# Substitutions in a nanobody against a dynein light chain

The target is the 11 kDa light chain of flagellar outer arm dynein from Chlamydomonas reinhardtii.

Target sequence: MADEKEQQGEQGYQLQSQHFYKIITSYMPESFEQDAVQIALIAVDKYRQLKDIAFYIKHEYDKKYPGSGKATEGVYHCIVGKSFASAVSHETRQFIHMKVDTYHVILWKSKDTPFTPGGE

Starting nanobody, numbered sequentially along the chain: EVQLVESGGGLVQPGGSLRLSCAASGFSFEYAWMHWVRQAPGKGLEWIGRIDYDGDTKYAPSLKSLVTISRDNSKNTLYLQMNSLRAEDTATYYCVRTLLGRGRGGNPHWGQGTTVTVSS

Predicted starting complex, target first:
């Protein structure tokens, strides 16, 4: 077993992680879950304001998983905060709640039907 | 599962150049921090450098002028370009994937390595 100090000798560059994460609740398929963790970590690494973190996660997820674009198919939504309660409806297997450092992140898919004049 | 497969190693003359490749699968490559690490026969691990999700690179100071790390997200492939090769560059070269966060399942993943021999 190599000493971790020897692994970090004069090279000075490490494989160590800069953040901590924990999945609290996930109904997502494995690949979606892996992406949610990766994208949330990037968001927390790049941005300091909660609105920017939430925006990044939601938009990266919509880009990666755009779906069909039909009005019957949802889009992704994201809440980021240190202390909150939530109750959301979501498409089957399209919800994850994780903690990244001190932030709680909820990411889910549900309908986002824009205002349609004279319609539904 | 995460898989990393290095290729491009072999016998090369001193002063030559060589480009190593690492094919990635089982995760979203575009969000990963990727590293090159080498191990000379009978010696410890030596970190060469990394490339982050935005394409920014960092290198071990002793190797900075001799190597270039790049990535092609469309091919899920990491590259290491080495120039002006010397006998002391003889080593097994490993591709390593890390996450920005520590958590269950966030440990580094290592490839099997590809061997480079520099000999006249």
């Amino acid at each position: 077993m190599a000493d971790e100090k020897e692994q970090q000798g004069e090279q000075g560059y490490q494989l160590q992680s800069q953040h901590f994460y924990k999945i609290i609740t996930s109904y997502m398929p494995e690949s979606f879950e892996q992406d949610a963790v990766q994208i949330a970590l990037i968001a927390v690494d790049k941005y300091r304001q909660l609105k920017d973190i939430a925006f990044y996660i939601k938009h990266e997820y919509d880009k990666k998983y755009p779906g069909s674009g039909k009005a019957t198919e949802g889009v992704y939504h994201c809440i980021v905060g240190k202390s909150f309660a939530s109750a959301v409806s979501h498409e089957t297997r399209q919800f994850i709640h994780m903690k990244v450092d001190t932030y709680h992140v909820i990411l889910w898919k549900s309908k986002d039907t824009p205002f349609t004049p004279g319609g539904e | 599962e995460v898989q990393l497969v290095e290729s491009g190693g072999g016998l090369v003359q001193p002063g030559g150049s060589l480009r190593l490749s690492c094919a990635a699968s089982g995760f979203s490559f575009e969000y990963a921090w990727m590293h090159w690490v080498r191990q000379a026969p009978g010696k410890g691990l030596e970190w060469i450098g990394r490339i982050d999700y935005d394409g920014d690179t960092k290198y071990a100071p002793s190797l900075k002028s001799l190597v270039t790390i790049s990535r092609d997200n469309s091919k899920n492939t990491l590259y290491l370009q080495m120039n002006s090769l010397r006998a002391e560059d003889t080593a097994t070269y490993y591709c390593v994937r890390t996450l920005l966060g520590r958590g269950r399942g966030g440990n580094p993943h290592w490839g099997q390595g590809t061997t480079v021999t520099v000999s006249s």

The structures here are computed models, and every effect on binding is a prediction drawn from them, not a measurement.

Trial 1. G105F replaces a CDR3 glycine that only grazes target Y21. The predicted effect is positive, and this design becomes the template. F105 lies against target Y21, I23, E33, Q34 and V37, and its backbone hydrogen-bonds to Y21. The ring probably covers a partly hydrophobic patch that glycine leaves bare, outweighing the contacts with Y21 that binder L99 and G106 give up.

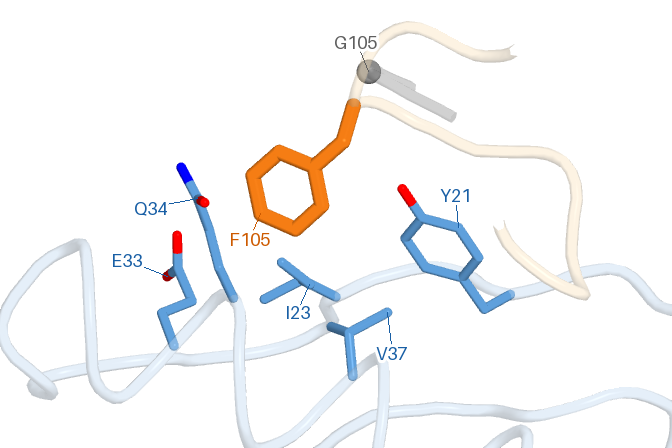
G105F, with the old residue in gray, the new one in orange, and target Y21, I23, E33, Q34 and V37 in blue. These views use one predicted model apiece and draw its polar contacts as dashes; the description keeps to bonds found in a majority of the models.

Trial 2. R102G removes a CDR3 side chain that rests on target F20, at a position whose backbone pairs with those of target H19 and Y21. By the score, the variant is far inferior to the template. Glycine keeps the pairing and adds a backbone hydrogen bond to target S17, but the F20 contact goes, and binder F105 loses its packing against Y21 and V37. A substantial side chain here likely both covers the target and steadies the loop.

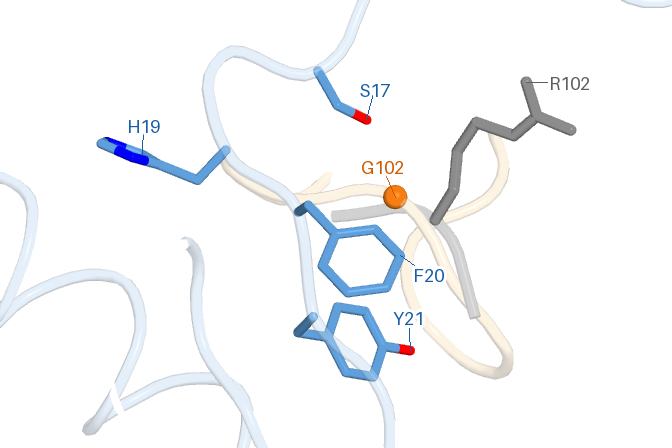
R102G beside target S17, H19, F20 and Y21.

Trial 3. W33R changes a CDR1 tryptophan that has only marginal contact with target D45. The result is superior by the score, so the template is now W33R/G105F. R33 merely skirts target Q18 and D45, while binder R97 gains a hydrogen bond to target Q38. A positive charge near D45 may help, but the direct contacts explain little.

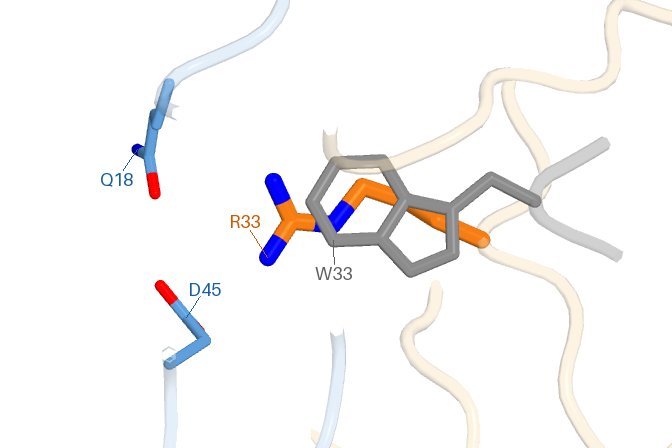
W33R with target Q18 and D45.

Trial 4. G103L puts leucine in place of a CDR3 glycine that brushes target Y21. The predicted effect is strongly negative. Leucine does pack against Y21, but binder S28, Y31 and R97 lose their hydrogen bonds to target K64, E60 and Q38, respectively. The loop may need glycine's small size or backbone freedom to seat the rest of the interface.

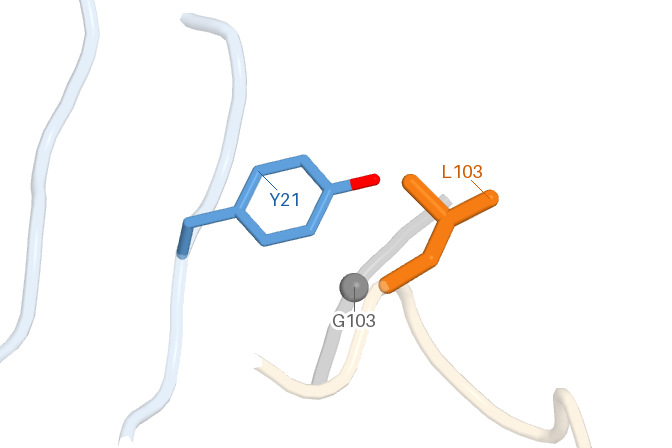
G103L next to target Y21.

Trial 5. T98F enlarges a CDR3 residue that sits against target L15. This design is far inferior by the score. The nanobody adopts a different pose, with F98 meeting target G9 and Y13 instead. In the template, binder H35, V96 and W110 also surround L15, so there is probably no room for another ring.

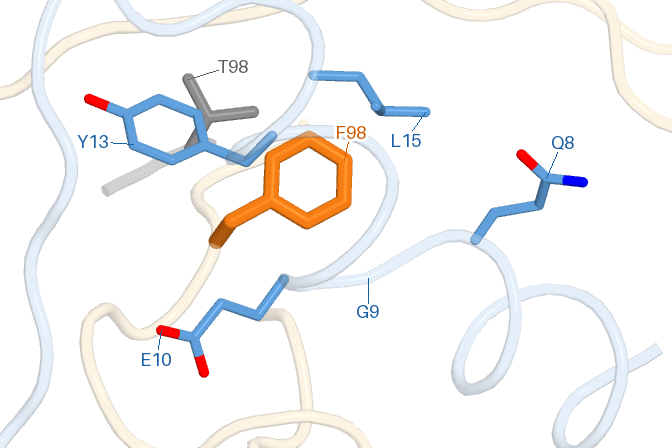
T98F with target Q8, G9, E10, Y13 and L15.

Trial 6. G101A adds a methyl group where CDR3 passes lightly over target S17, H19, F20, Y21 and L41. The predicted effect is large and negative. Alanine packs against H19, F20 and L41, yet the hydrogen bonds from binder R97 to target Q38 and from the binder L99 backbone to S17 disappear. In such close quarters, even a methyl may act as a wedge.

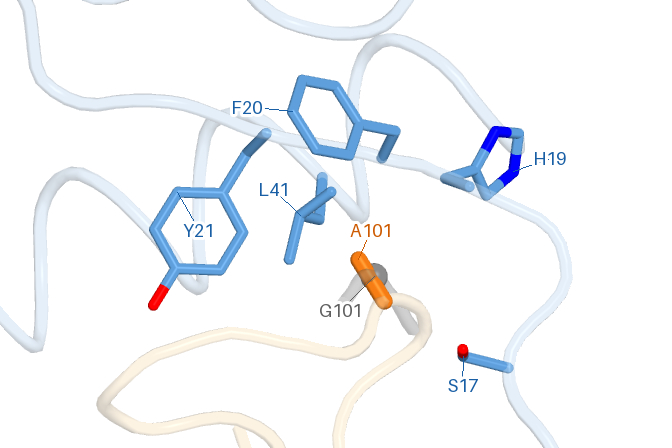
G101A among target S17, H19, F20, Y21 and L41.

Trial 7. R104M exchanges a CDR3 arginine that forms a salt bridge with target E33 and a backbone hydrogen bond to target Y21. The variant is slightly inferior by the score, and the template stands. Methionine preserves the backbone bond but cannot make the salt bridge, and binder L99 and L100 each lose some packing. The small cost suggests that the charge pair is useful but secondary.

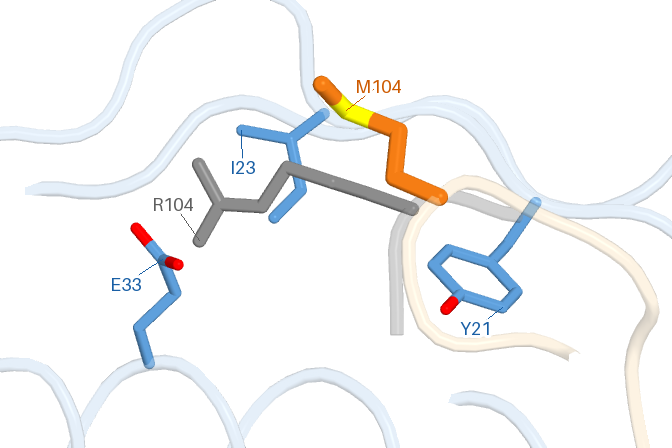
R104M near target Y21, I23 and E33.

Trial 8. R102Y returns to the arginine whose contacts, in the current template, are its backbone hydrogen bonds with target H19 and Y21. The predicted effect is slightly positive, making the template W33R/R102Y/G105F. Tyrosine retains those bonds, packs against target S17 and F20, and hydrogen-bonds to the S17 backbone. Taken with the glycine result, this suggests that the site rewards side-chain coverage. The loss of a backbone bond between binder L100 and target Q18 may limit the gain.

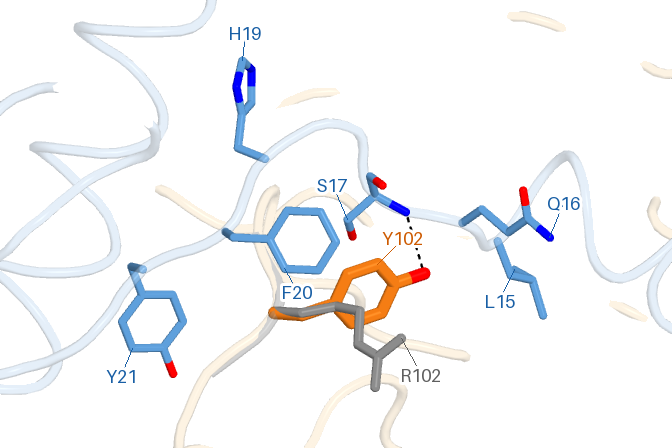
R102Y alongside target S17, H19, F20 and Y21.

Trial 9. G26Q gives a side chain to a CDR1 position just within reach of target Q34. The score is essentially unchanged, and the substitution is not carried forward. Glutamine engages Q34 no more than glycine does, as might be expected at the rim of an interface. New framework contacts with target M1 and E4 bring no evident benefit.

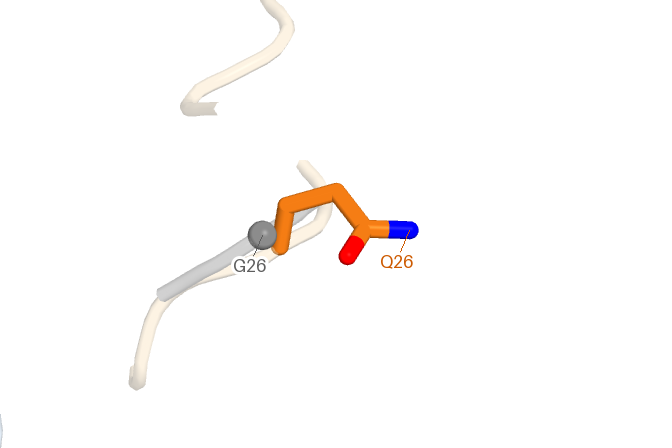
G26Q, with no target residue close enough to be drawn.

Trial 10. G103E places an acidic side chain on the CDR3 glycine that lightly touches target Y21. By the score, it is far inferior to the template. Glutamate packs against Y21, but the pose shifts. Binder S28 and Y31 again lose their hydrogen bonds to target K64 and E60, and binder V96 comes off target L15. The resemblance to leucine points toward bulk or backbone geometry as the cause, more than charge.

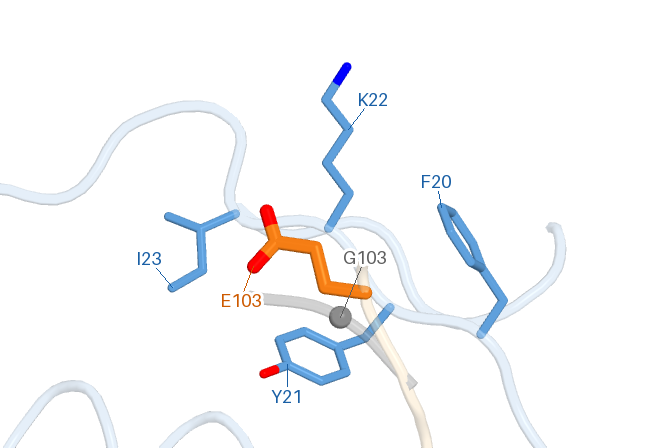
G103E with target F20, Y21, K22 and I23.

Trial 11. R97H alters the CDR3 arginine that hydrogen-bonds to target Q38. The predicted effect is about neutral, so the template keeps arginine. Histidine scarcely reaches Q38, while binder P61 picks up a contact with target Q7. The hydrogen bond appears dispensable, so its loss alone is unlikely to explain the results for G103L and G101A.

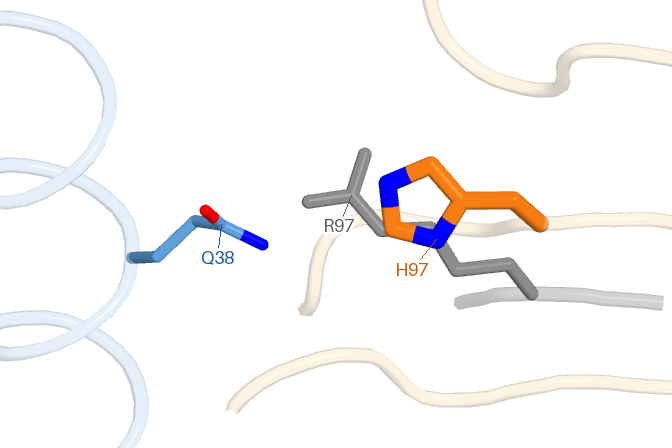
R97H beside target Q38.

Trial 12. G103M puts a flexible, unbranched side chain at the same glycine bordering target Y21. A strongly negative effect is predicted. Methionine rests on Y21, while binder V96 loses target L15 and binder Y102 loses its bond to the target S17 backbone. Three different side chains now gain the same local contact at a cost elsewhere, which supports a structural role for glycine.

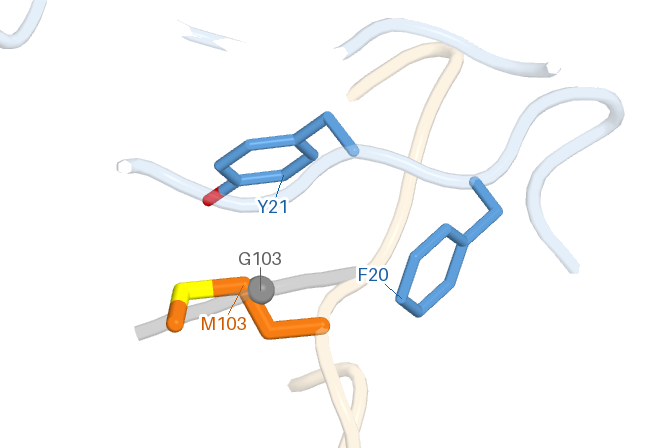
G103M with target F20 and Y21.

Trial 13. F105N swaps in a small polar amide for the ring spanning target Y21, I23, E33, Q34 and V37. The design is far inferior by the score. Asparagine keeps only a glancing contact with Y21, giving up both the packing and the backbone hydrogen bond. Like the original glycine, it seems too small to cover this patch.

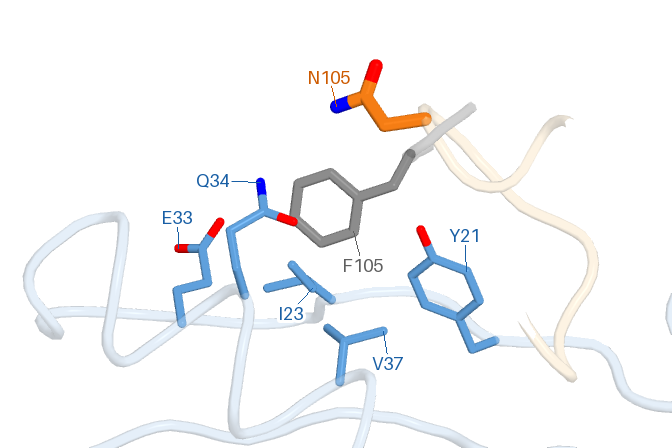
F105N with target Y21, I23, E33, Q34 and V37.

Trial 14. L100D replaces a CDR3 leucine that lies against L41, I42 and D45 on a target helix and pairs its backbone with target H19. The predicted effect is strongly negative. Aspartate keeps the pairing and engages target Q18, but the helix packing is gone, and binder V96 and T98 both release target L15. Its carboxylate also sits near target D45, so repulsion probably compounds the loss of hydrophobic contact.

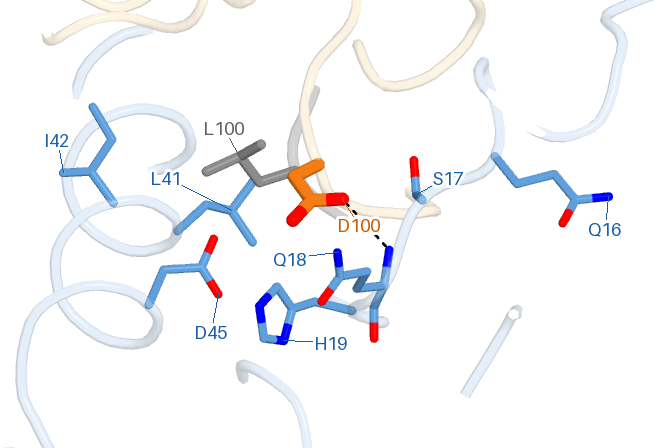
L100D among target Q18, H19, L41, I42 and D45.

The best design overall is W33R/R102Y/G105F, which is far superior to the starting nanobody by the score and has a confidently predicted interface.

Final sequence: EVQLVESGGGLVQPGGSLRLSCAASGFSFEYARMHWVRQAPGKGLEWIGRIDYDGDTKYAPSLKSLVTISRDNSKNTLYLQMNSLRAEDTATYYCVRTLLGYGRFGNPHWGQGTTVTVSS

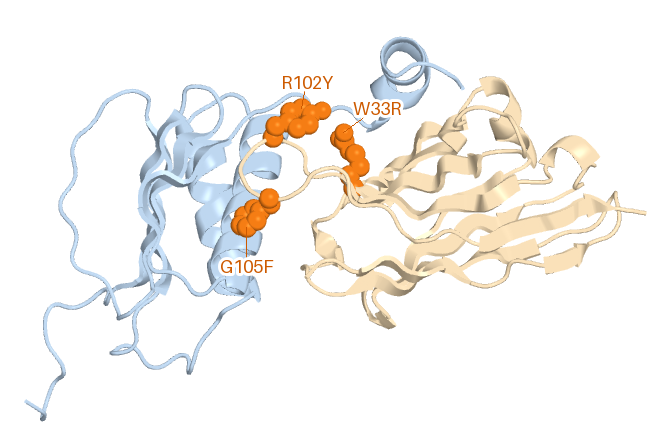
The final complex, with the target in pale blue, the binder in pale orange, and the W33R/R102Y/G105F side chains as orange spheres.

Against this target, the predictions favor a CDR3 whose backbone hydrogen-bonds along target S17 to Y21 while its side chains cover the nearby nonpolar surfaces. That means leucine at binder position 100 against target L41 and I42, and phenylalanine at 105 over target Y21, I23 and V37. Position 102 prefers a large residue beside target F20, with tyrosine slightly ahead of arginine. Arginine is favored over tryptophan at binder position 33, near target D45, and modestly over methionine at 104, opposite target E33.

Around this core, binder H35, V37, V96, T98 and W110 enclose target L15. In CDR1, Y31 lies on target Q38, I39, I42 and E60, while S28 and E30 reach target K64. Of these supporting positions, only 98 is tested.

The predictions argue against a bulky ring at binder position 98, an acid at 100, small residues at 102 or 105, and replacing the glycines at 101 and 103, where every side chain tried adds local packing but disturbs contacts elsewhere.